The target is a TFIIB-type zinc ribbon-containing protein from a Methanosarcinales archaeon, possibly a single domain of it. Its site combines a helical stretch with neighbouring loops and short strands, and the binder was a nanobody, numbered here sequentially along its chain. All structures and outcomes were computer predictions, with no experimental check.

Target sequence: MSDKYDDGYIKVCPICGRSNLFYEMGAYIGMIYHCKNCNYIGPLIVEANKEMIKELKKQYDESIELQESIESETA

Starting nanobody: QVQLQESGGGLVQAGGSLRLSCAVSGSVVRINEMGWYRQAPGKQREFVASIFSYGLIGYRDSVKGRFTISRDNAKNTVYLQMNSLKPEDTAVYYCNAQPLLRGSGGKADNYWGQGTQVTVSS

Predicted starting complex, target first:
């Protein structure tokens, strides 16, 4: 069994896959992660390689497109 | 306007079980993460468990193996099965939902329920 190498895991936002994470004091929960890209605020992050990041970004983009479609139909 | 409606709290003996539910309602909001937090009198609100729409789950260490979070995406409902309850689990349990967050120019807040009391007697 052989693998491609999978080094290069980094900490990313579990919602949008971006690494713009800020570890800060929350108003009521103590230390918590804040994603500067999508404004996720929460205690969890994902350690992700390139492929996982791509999938998170794709999932986020699809969710945004779906939400915008719903909003335009209800306008 | 997203609304969270919690249920399932109550009084239970140590070693017992409870199942909390939180139903989310709202006309156009997609929810990417749902979770449970708890707060005992005089303490900070603390993370218990959360689940992401794509299936990632996280737990506070002190509840791993005793609590199980799950969700029903069709009903926008999250559940917390709490087994082997201990007096230190006594707290108000809050449901939390994080909606789809729009990137540019948008700002979104997490939604919180009003809380449901869980009391575990020894």
């Amino acid at each position: 069994m052989s693998d491609k190498y999978d080094d290069g895991y980094i900490k990313v936002c579990p919602i949008c896959g971006r690494s713009n994470l800020f570890y800060e004091m929350g108003a009521y929960i103590g230390m918590i992660y804040h994603c500067k890209n999508c404004n996720y605020i929460g205690p969890l992050i994902v350690e992700a390689n390139k492929e996982m990041i791509k999938e998170l970004k794709k999932q986020y983009d699809e969710s945004i497109e779906l939400q915008e479609s719903i909003e335009s139909e209800t306008a | 306007q997203v609304q969270l409606q919690e249920s399932g709290g109550g009084l239970v003996q140590a070693g017992g079980s409870l199942r909390l539910s939180c139903a989310v309602s709202g006309s156009v909001v997609r929810i990417n993460e749902m979770g449970w937090y708890r707060q005992a009198p005089g303490k900070q609100r603390e993370f218990v468990a959360s689940i992401f729409s794509y299936g990632l789950i996280g737990y506070r260490d002190s509840v791993k193996g005793r609590f199980t979070i799950s969700r029903d995406n069709a009903k926008n409902t999250v559940y917390l099965q709490m087994n082997s309850l201990k007096p230190e689990d006594t707290a108000v349990y809050y449901c939390n939902a994080q909606p789809l967050l729009r990137g540019s120019g948008g700002k979104a807040d997490n939604y919180w329920g009003q809380g449901t009391q869980v009391t575990v007697s020894s």

Each candidate was compared with the parent sequence, the best design up to that point.

## Candidate 1

Leucine in place of Asn32 (CDR1) and valine in place of Gly58 (CDR2) gave a large predicted gain. Leu32 kept asparagine's contact with the target's Ile15 and added Tyr60, while Val58 rested against the target's Leu44, which glycine had only grazed. Both plausibly covered more nonpolar surface, though their shares could not be separated. This became the parent sequence.

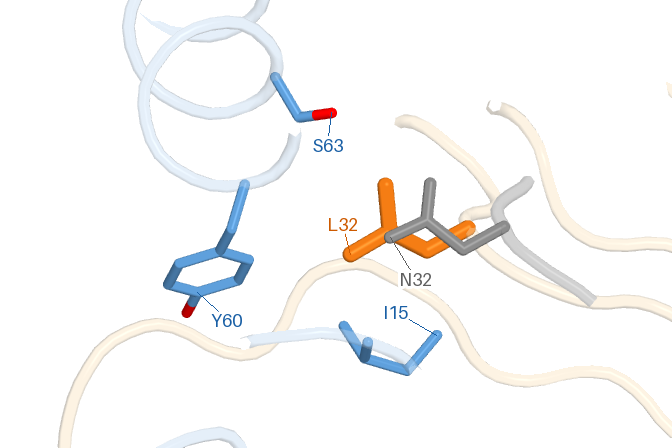
Leucine in place of Asn32 near Ile15, Tyr60 and Ser63, with the old side chain gray, the new one orange and target residues blue. In every panel, a dashed line is a polar contact in that particular model; the text goes by what most predictions agree on, which may be fewer bonds.

## Candidate 2

With isoleucine in place of Leu32, tyrosine in place of Phe52 (CDR2) and tyrosine in place of Gly103 (CDR3), predicted affinity fell sharply. No reliable binding arrangement emerged. Phe52 had sat against the target's Pro14, Ile15 and Leu44, a greasy patch that might resist a hydroxyl, but any of the changes could have been responsible.

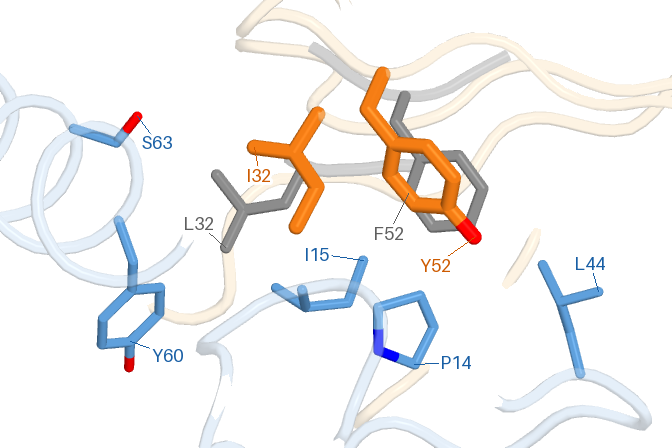
Tyrosine in place of Phe52 and isoleucine in place of Leu32, with the target's Pro14, Ile15, Leu44, Tyr60 and Ser63.

## Candidate 3

Aspartate in place of Ser50 (CDR2) was predicted to be very damaging. Serine had lain at the edge of the target's Leu44, and the new complex could not be modelled with confidence. A charge beside that hydrophobic residue was probably costly to bury.

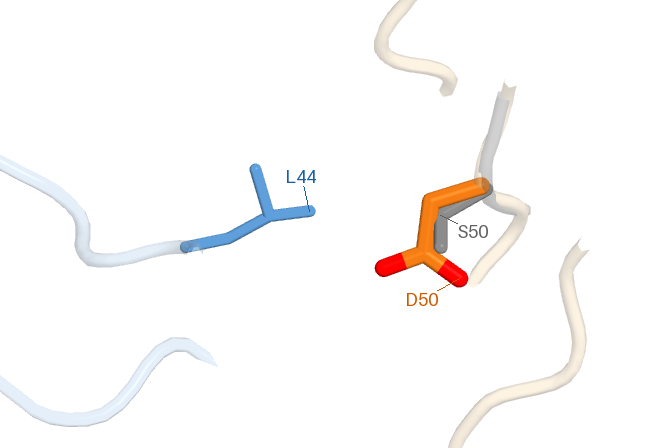
Aspartate in place of Ser50, overlaid on the parent's pose beside the target's Leu44.

## Candidate 4

Phenylalanine in place of Leu32, leucine in place of Phe52 and valine in place of Leu101 (CDR3) brought a large predicted loss. The binder found no dependable position. Since the old residues at 32 and 52 both met the target's Ile15, shape may have mattered there as much as hydrophobicity.

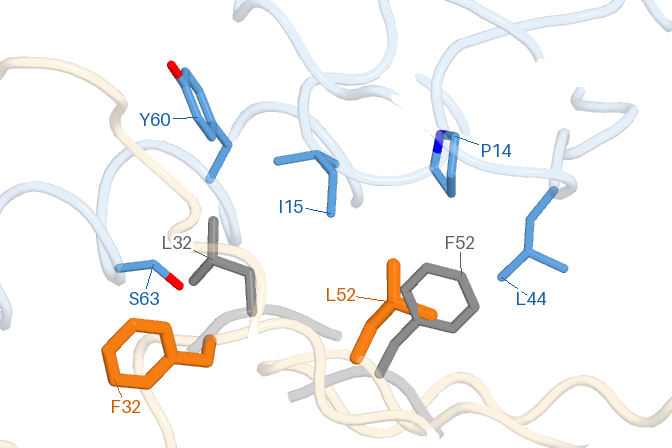
Leucine in place of Phe52 and phenylalanine in place of Leu32, with the target's Pro14, Ile15, Leu44, Tyr60 and Ser63.

## Candidate 5

Methionine in place of Gln98, phenylalanine in place of Leu101 and tryptophan in place of Asp109, all in CDR3, were predicted to be tolerated. Gln98 had hydrogen-bonded to the target's backbone at Asn39 and Ile41; methionine kept its Tyr40 contact and lay against Ile15 and Cys38, perhaps compensating. Residue 101 exchanged the target's Asn39 for a backbone bond to Gln67, and Trp109 only skimmed Asn39. The parent sequence stayed.

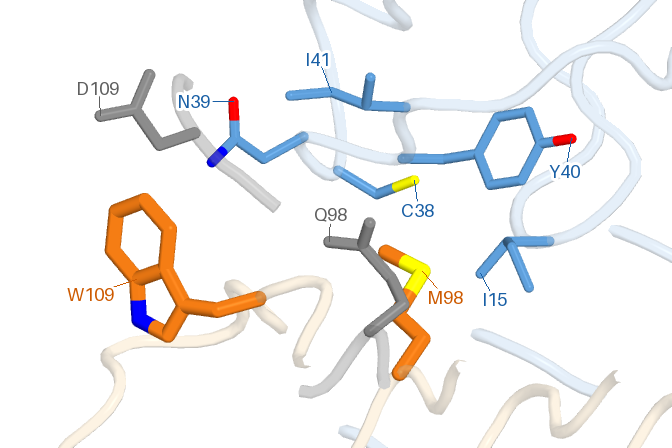
Methionine in place of Gln98 and tryptophan in place of Asp109, with the target's Ile15 and Cys38 through Ile41.

## Candidate 6

Phenylalanine in place of Leu100 (CDR3) was predicted to bind far worse. Leucine had nestled against Tyr60, Ile64 and Gln67 on the target's helix. The ring retained the last two but traded Tyr60 for Ser63, suggesting a poorer fit for a flat, larger group.

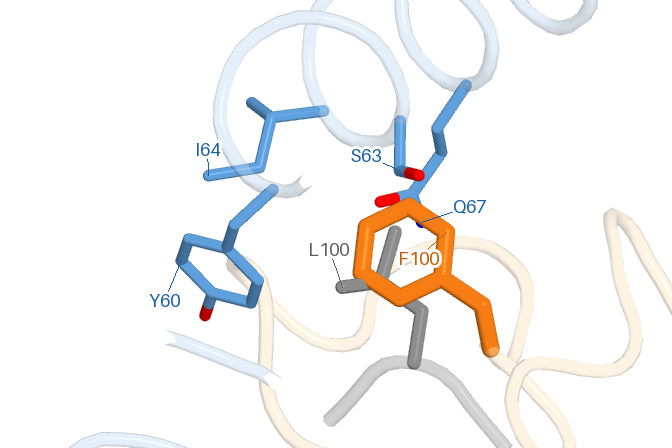
Phenylalanine in place of Leu100, with the target's Tyr60, Ser63, Ile64 and Gln67.

## Candidate 7

Predicted affinity dropped steeply with glycine in place of Arg30 and serine in place of Glu33, both in CDR1, and methionine in place of Gly106 (CDR3). The binder's placement became uncertain. Arg30 had leaned on the target's Leu66 and Gln67 while the other two made little contact, so its removal was a plausible but unisolated cause.

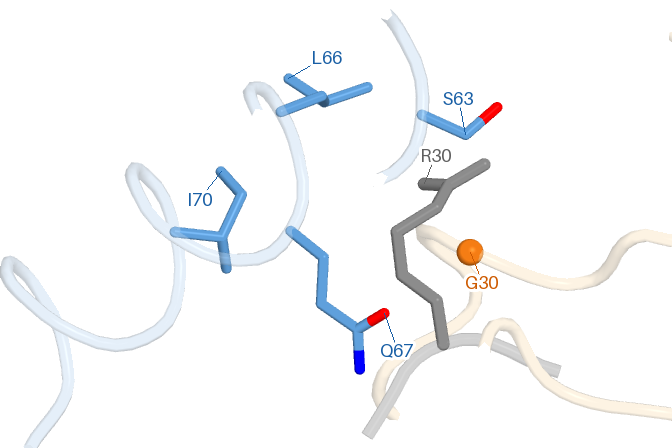
Glycine in place of Arg30, with the target's Ser63, Leu66, Gln67 and Ile70.

## Candidate 8

Histidine in place of Leu100, with threonine in place of Asn110 (CDR3), was predicted to be strongly damaging. Like phenylalanine, histidine traded the target's Tyr60 for Ser63, again hinting that rings fitted poorly. Residue 110 lost its faint contact with the target's Ile41, and the binder's Arg102 lost its salt bridge to Glu71.

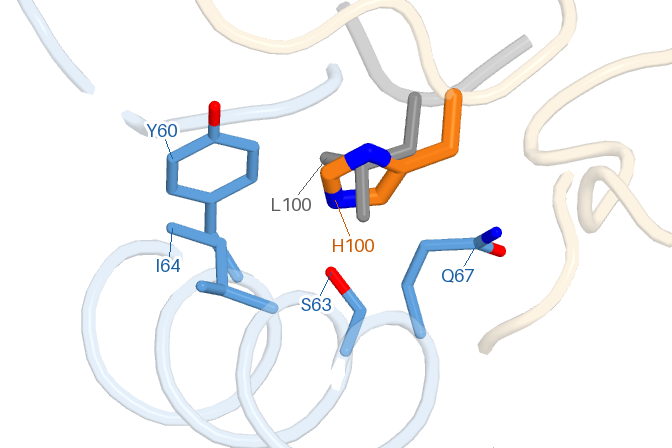
Histidine in place of Leu100, with the target's Tyr60, Ser63, Ile64 and Gln67.

## Candidate 9

Isoleucine in place of Leu32 and phenylalanine in place of the binder's Leu56 (CDR2) produced a clear predicted loss. Phe56 met the target's Val46 more fully than leucine had, but Ile32 held only Ile15 and let go of Tyr60. Branching nearer the backbone may have limited its reach.

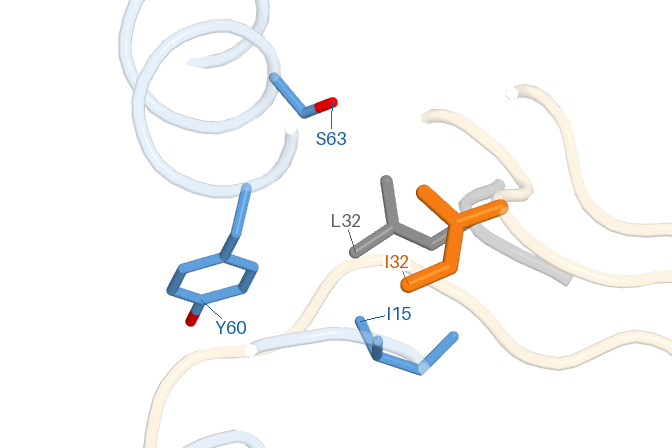
Isoleucine in place of Leu32, with the target's Ile15, Tyr60 and Ser63.

## Candidate 10

A candidate with phenylalanine in place of Tyr54 (CDR2), isoleucine in place of Leu101 and leucine in place of Arg102 (CDR3) was predicted to bind much worse. No trustworthy complex resulted. The changes removed both the hydroxyl that could bond to the target's Pro14 backbone and the charge that had paired with Glu68 and Glu71, and either might have mattered.

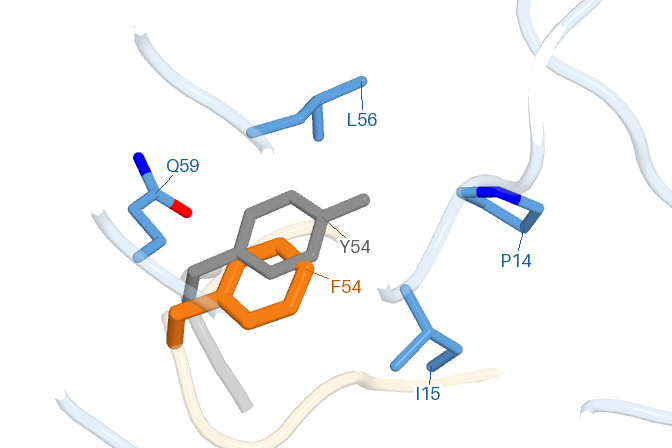
Phenylalanine in place of Tyr54, with the target's Pro14, Ile15, Leu56 and Gln59.

## Candidate 11

Asparagine in place of Ser53 (CDR2), tryptophan in place of the binder's Leu56 and glutamine in place of Asn110 were together predicted to be advantageous. Trp56 spanned the target's Pro14 and Val46, where leucine had only brushed Val46. Asn53 remained marginal and Gln110 made no lasting contact, so the broad indole was the likeliest contributor. All were carried into the new parent sequence.

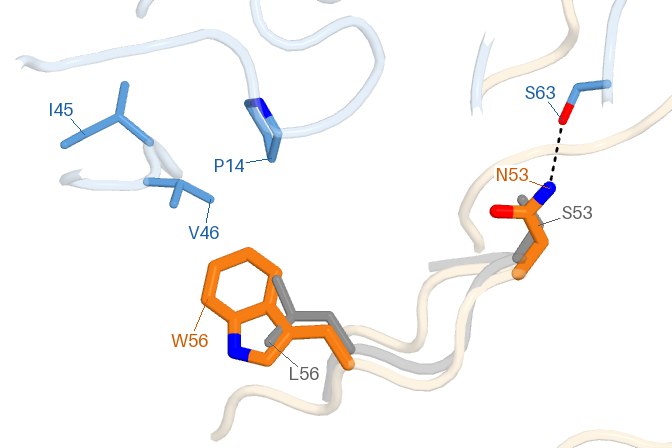
Tryptophan in place of the binder's Leu56 and asparagine in place of Ser53, with the target's Pro14, Ile45, Val46 and Ser63.

## Candidate 12

Isoleucine in place of Leu101 and phenylalanine in place of Gly105 (CDR3) left predicted affinity essentially unchanged. Neither engaged the target steadily, so Leu101's former contact with the target's Asn39 seemed dispensable. The changes were not kept.

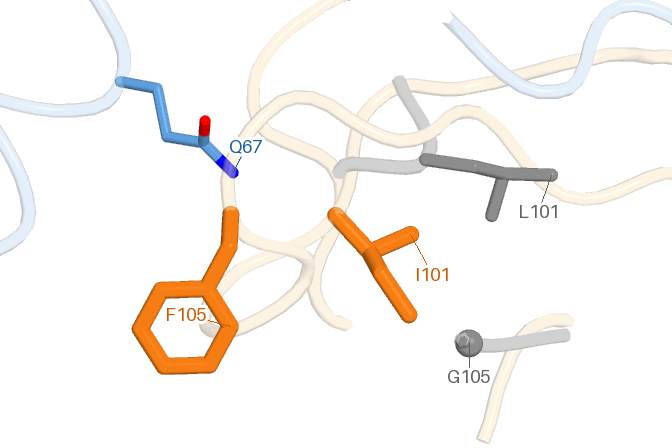
Isoleucine in place of Leu101 and phenylalanine in place of Gly105 near the target's Gln67, with the parent overlaid on the candidate's pose.

## Candidate 13

Arginine in place of Tyr54 caused a large predicted loss. It preserved the bond to the target's Pro14 backbone and the contact with the target's Leu56, and hydrogen-bonded to Gln59 instead of resting on it. Elsewhere, the binder's Leu32, Tyr37 and Phe47 lost nonpolar contacts. Hydrogen bonding apparently could not replace the ring's fit.

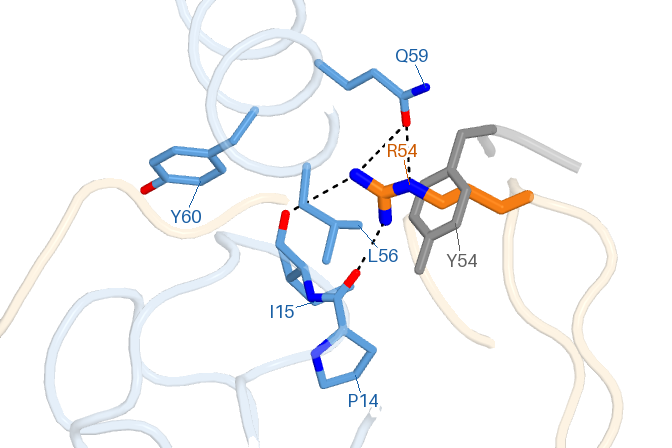
Arginine in place of Tyr54, with the target's Pro14, Ile15, Leu56, Gln59 and Tyr60.

## Candidate 14

With isoleucine in place of Trp56 and alanine in place of Gly106, the design was predicted to bind far worse. Isoleucine gave up the target's Pro14 and Val46, consistent with a need for a large ring there. Ala106 lost glycine's slight contact with the target's Asn39 and may also have constrained the loop.

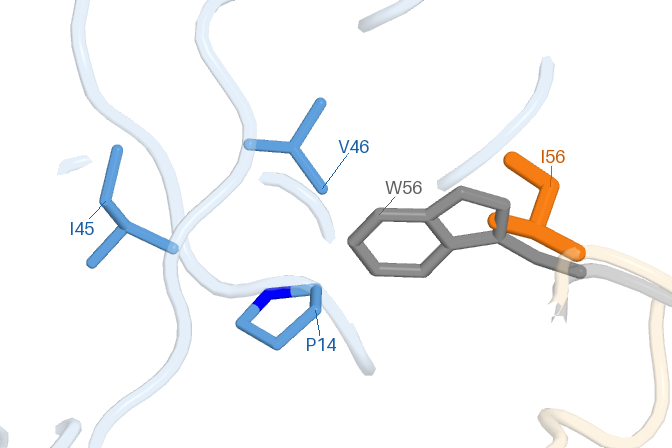
Isoleucine in place of Trp56, with the target's Pro14, Ile45 and Val46.

## Candidate 15

Lysine in place of Tyr54 and phenylalanine in place of Leu101 lowered predicted affinity greatly. The binder moved: of tyrosine's target partners, lysine retained only Gln59, and Phe101 had no stable contact. Phe101 had been tolerated in an earlier combination, so the flexible, charged residue at 54 was the stronger suspect.

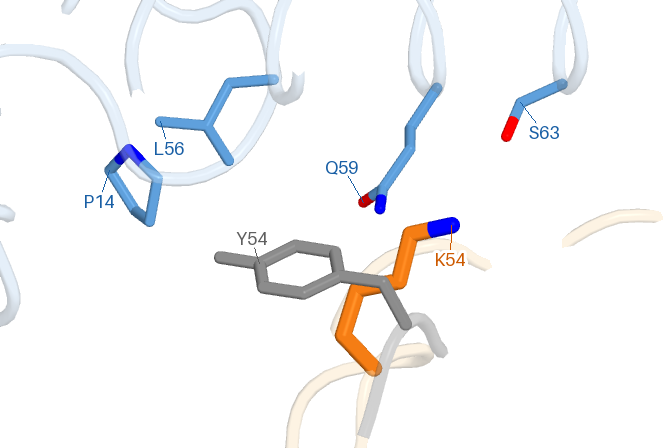
Lysine in place of Tyr54, with the target's Pro14, Leu56, Gln59 and Ser63.

## Candidate 16

Predicted affinity rose with leucine in place of Ala108 (CDR3). Alanine had hovered near the target's Asn39 and Ile41. Leucine settled against Ile15 and Tyr40, and its backbone hydrogen-bonded to Cys38 and Asn39, suggesting that the larger side chain anchored the loop. The binder repositioned, with its Val29 gaining the target's Leu66 and Gln67 and its Leu32 releasing Tyr60. This became the parent sequence.

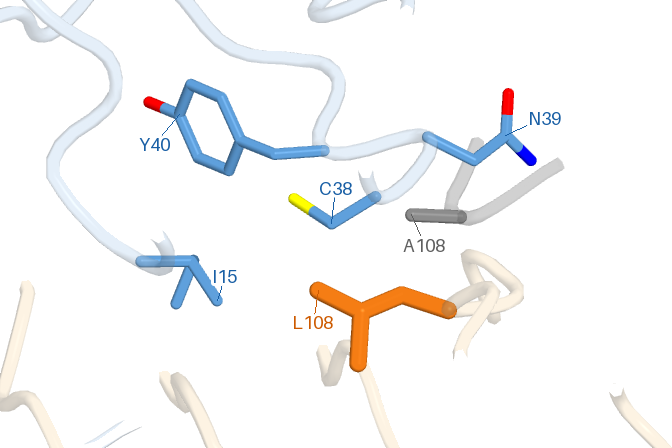
Leucine in place of Ala108 near the target's Ile15, Cys38, Asn39 and Tyr40, with the parent overlaid on the candidate's pose.

## Candidate 17

Leucine in place of Phe52, phenylalanine in place of Leu101 and leucine in place of Gly105 were predicted to be severely damaging. Leu52 still touched the target's Pro14 and Ile15 but no longer Leu44. Contacts at 101 and 105 were unchanged, which pointed tentatively to the missing ring at 52.

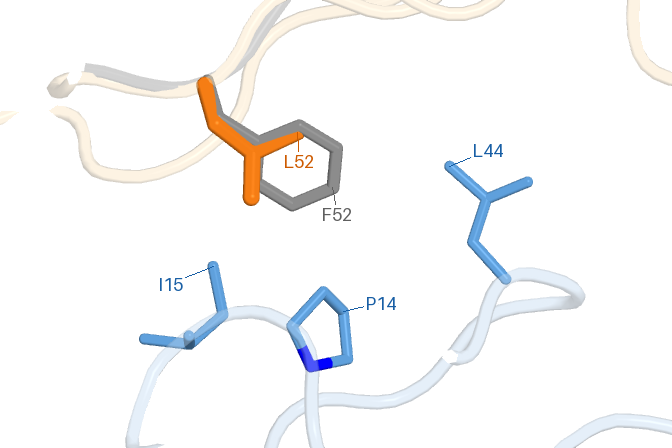
Leucine in place of Phe52, with the target's Pro14, Ile15 and Leu44.

## What the predictions favored

Candidate 16 was the best overall, with a confidently modelled interface and far better predicted binding than the start. It carried Leu32, Asn53, Trp56, Val58, Leu108 and Gln110.

Final nanobody: QVQLQESGGGLVQAGGSLRLSCAVSGSVVRILEMGWYRQAPGKQREFVASIFNYGWIVYRDSVKGRFTISRDNAKNTVYLQMNSLKPEDTAVYYCNAQPLLRGSGGKLDQYWGQGTQVTVSS

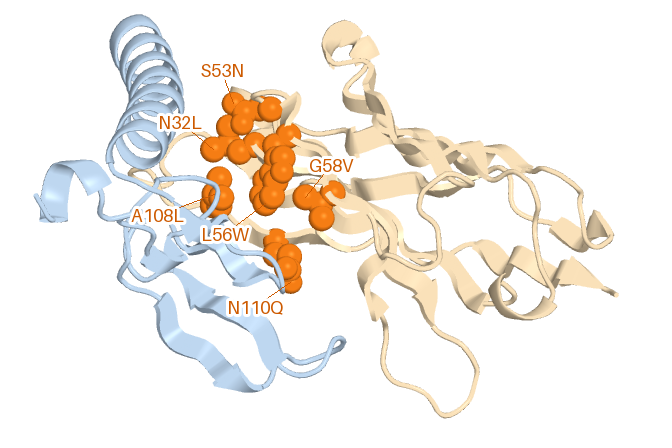
The final complex, with the target pale blue, the binder pale orange and side chains that differ from the start as orange spheres.

The predictions favored well-fitted nonpolar side chains over the target's Pro14, Ile15, Tyr40, Leu44 and Val46: leucine at binder positions 32 and 108, phenylalanine at 52, tryptophan at 56 and valine at 58. Against the helix, they favored Tyr54, with its ring and its bond to the Pro14 backbone, and an aliphatic Leu100. Arg30 and Arg102 supplied polar contacts, while framework Tyr37, Arg45, Phe47 and Trp112 covered the target's loops. Positions 98, 101 and 109 appeared more forgiving.

The predictions disfavored aspartate at 50, positive side chains at 54 and rings at 100. On less direct evidence, from combined changes, they also argued against reshaping Leu32, removing either CDR arginine, or replacing the rings at 52 and 56 with smaller aliphatic groups.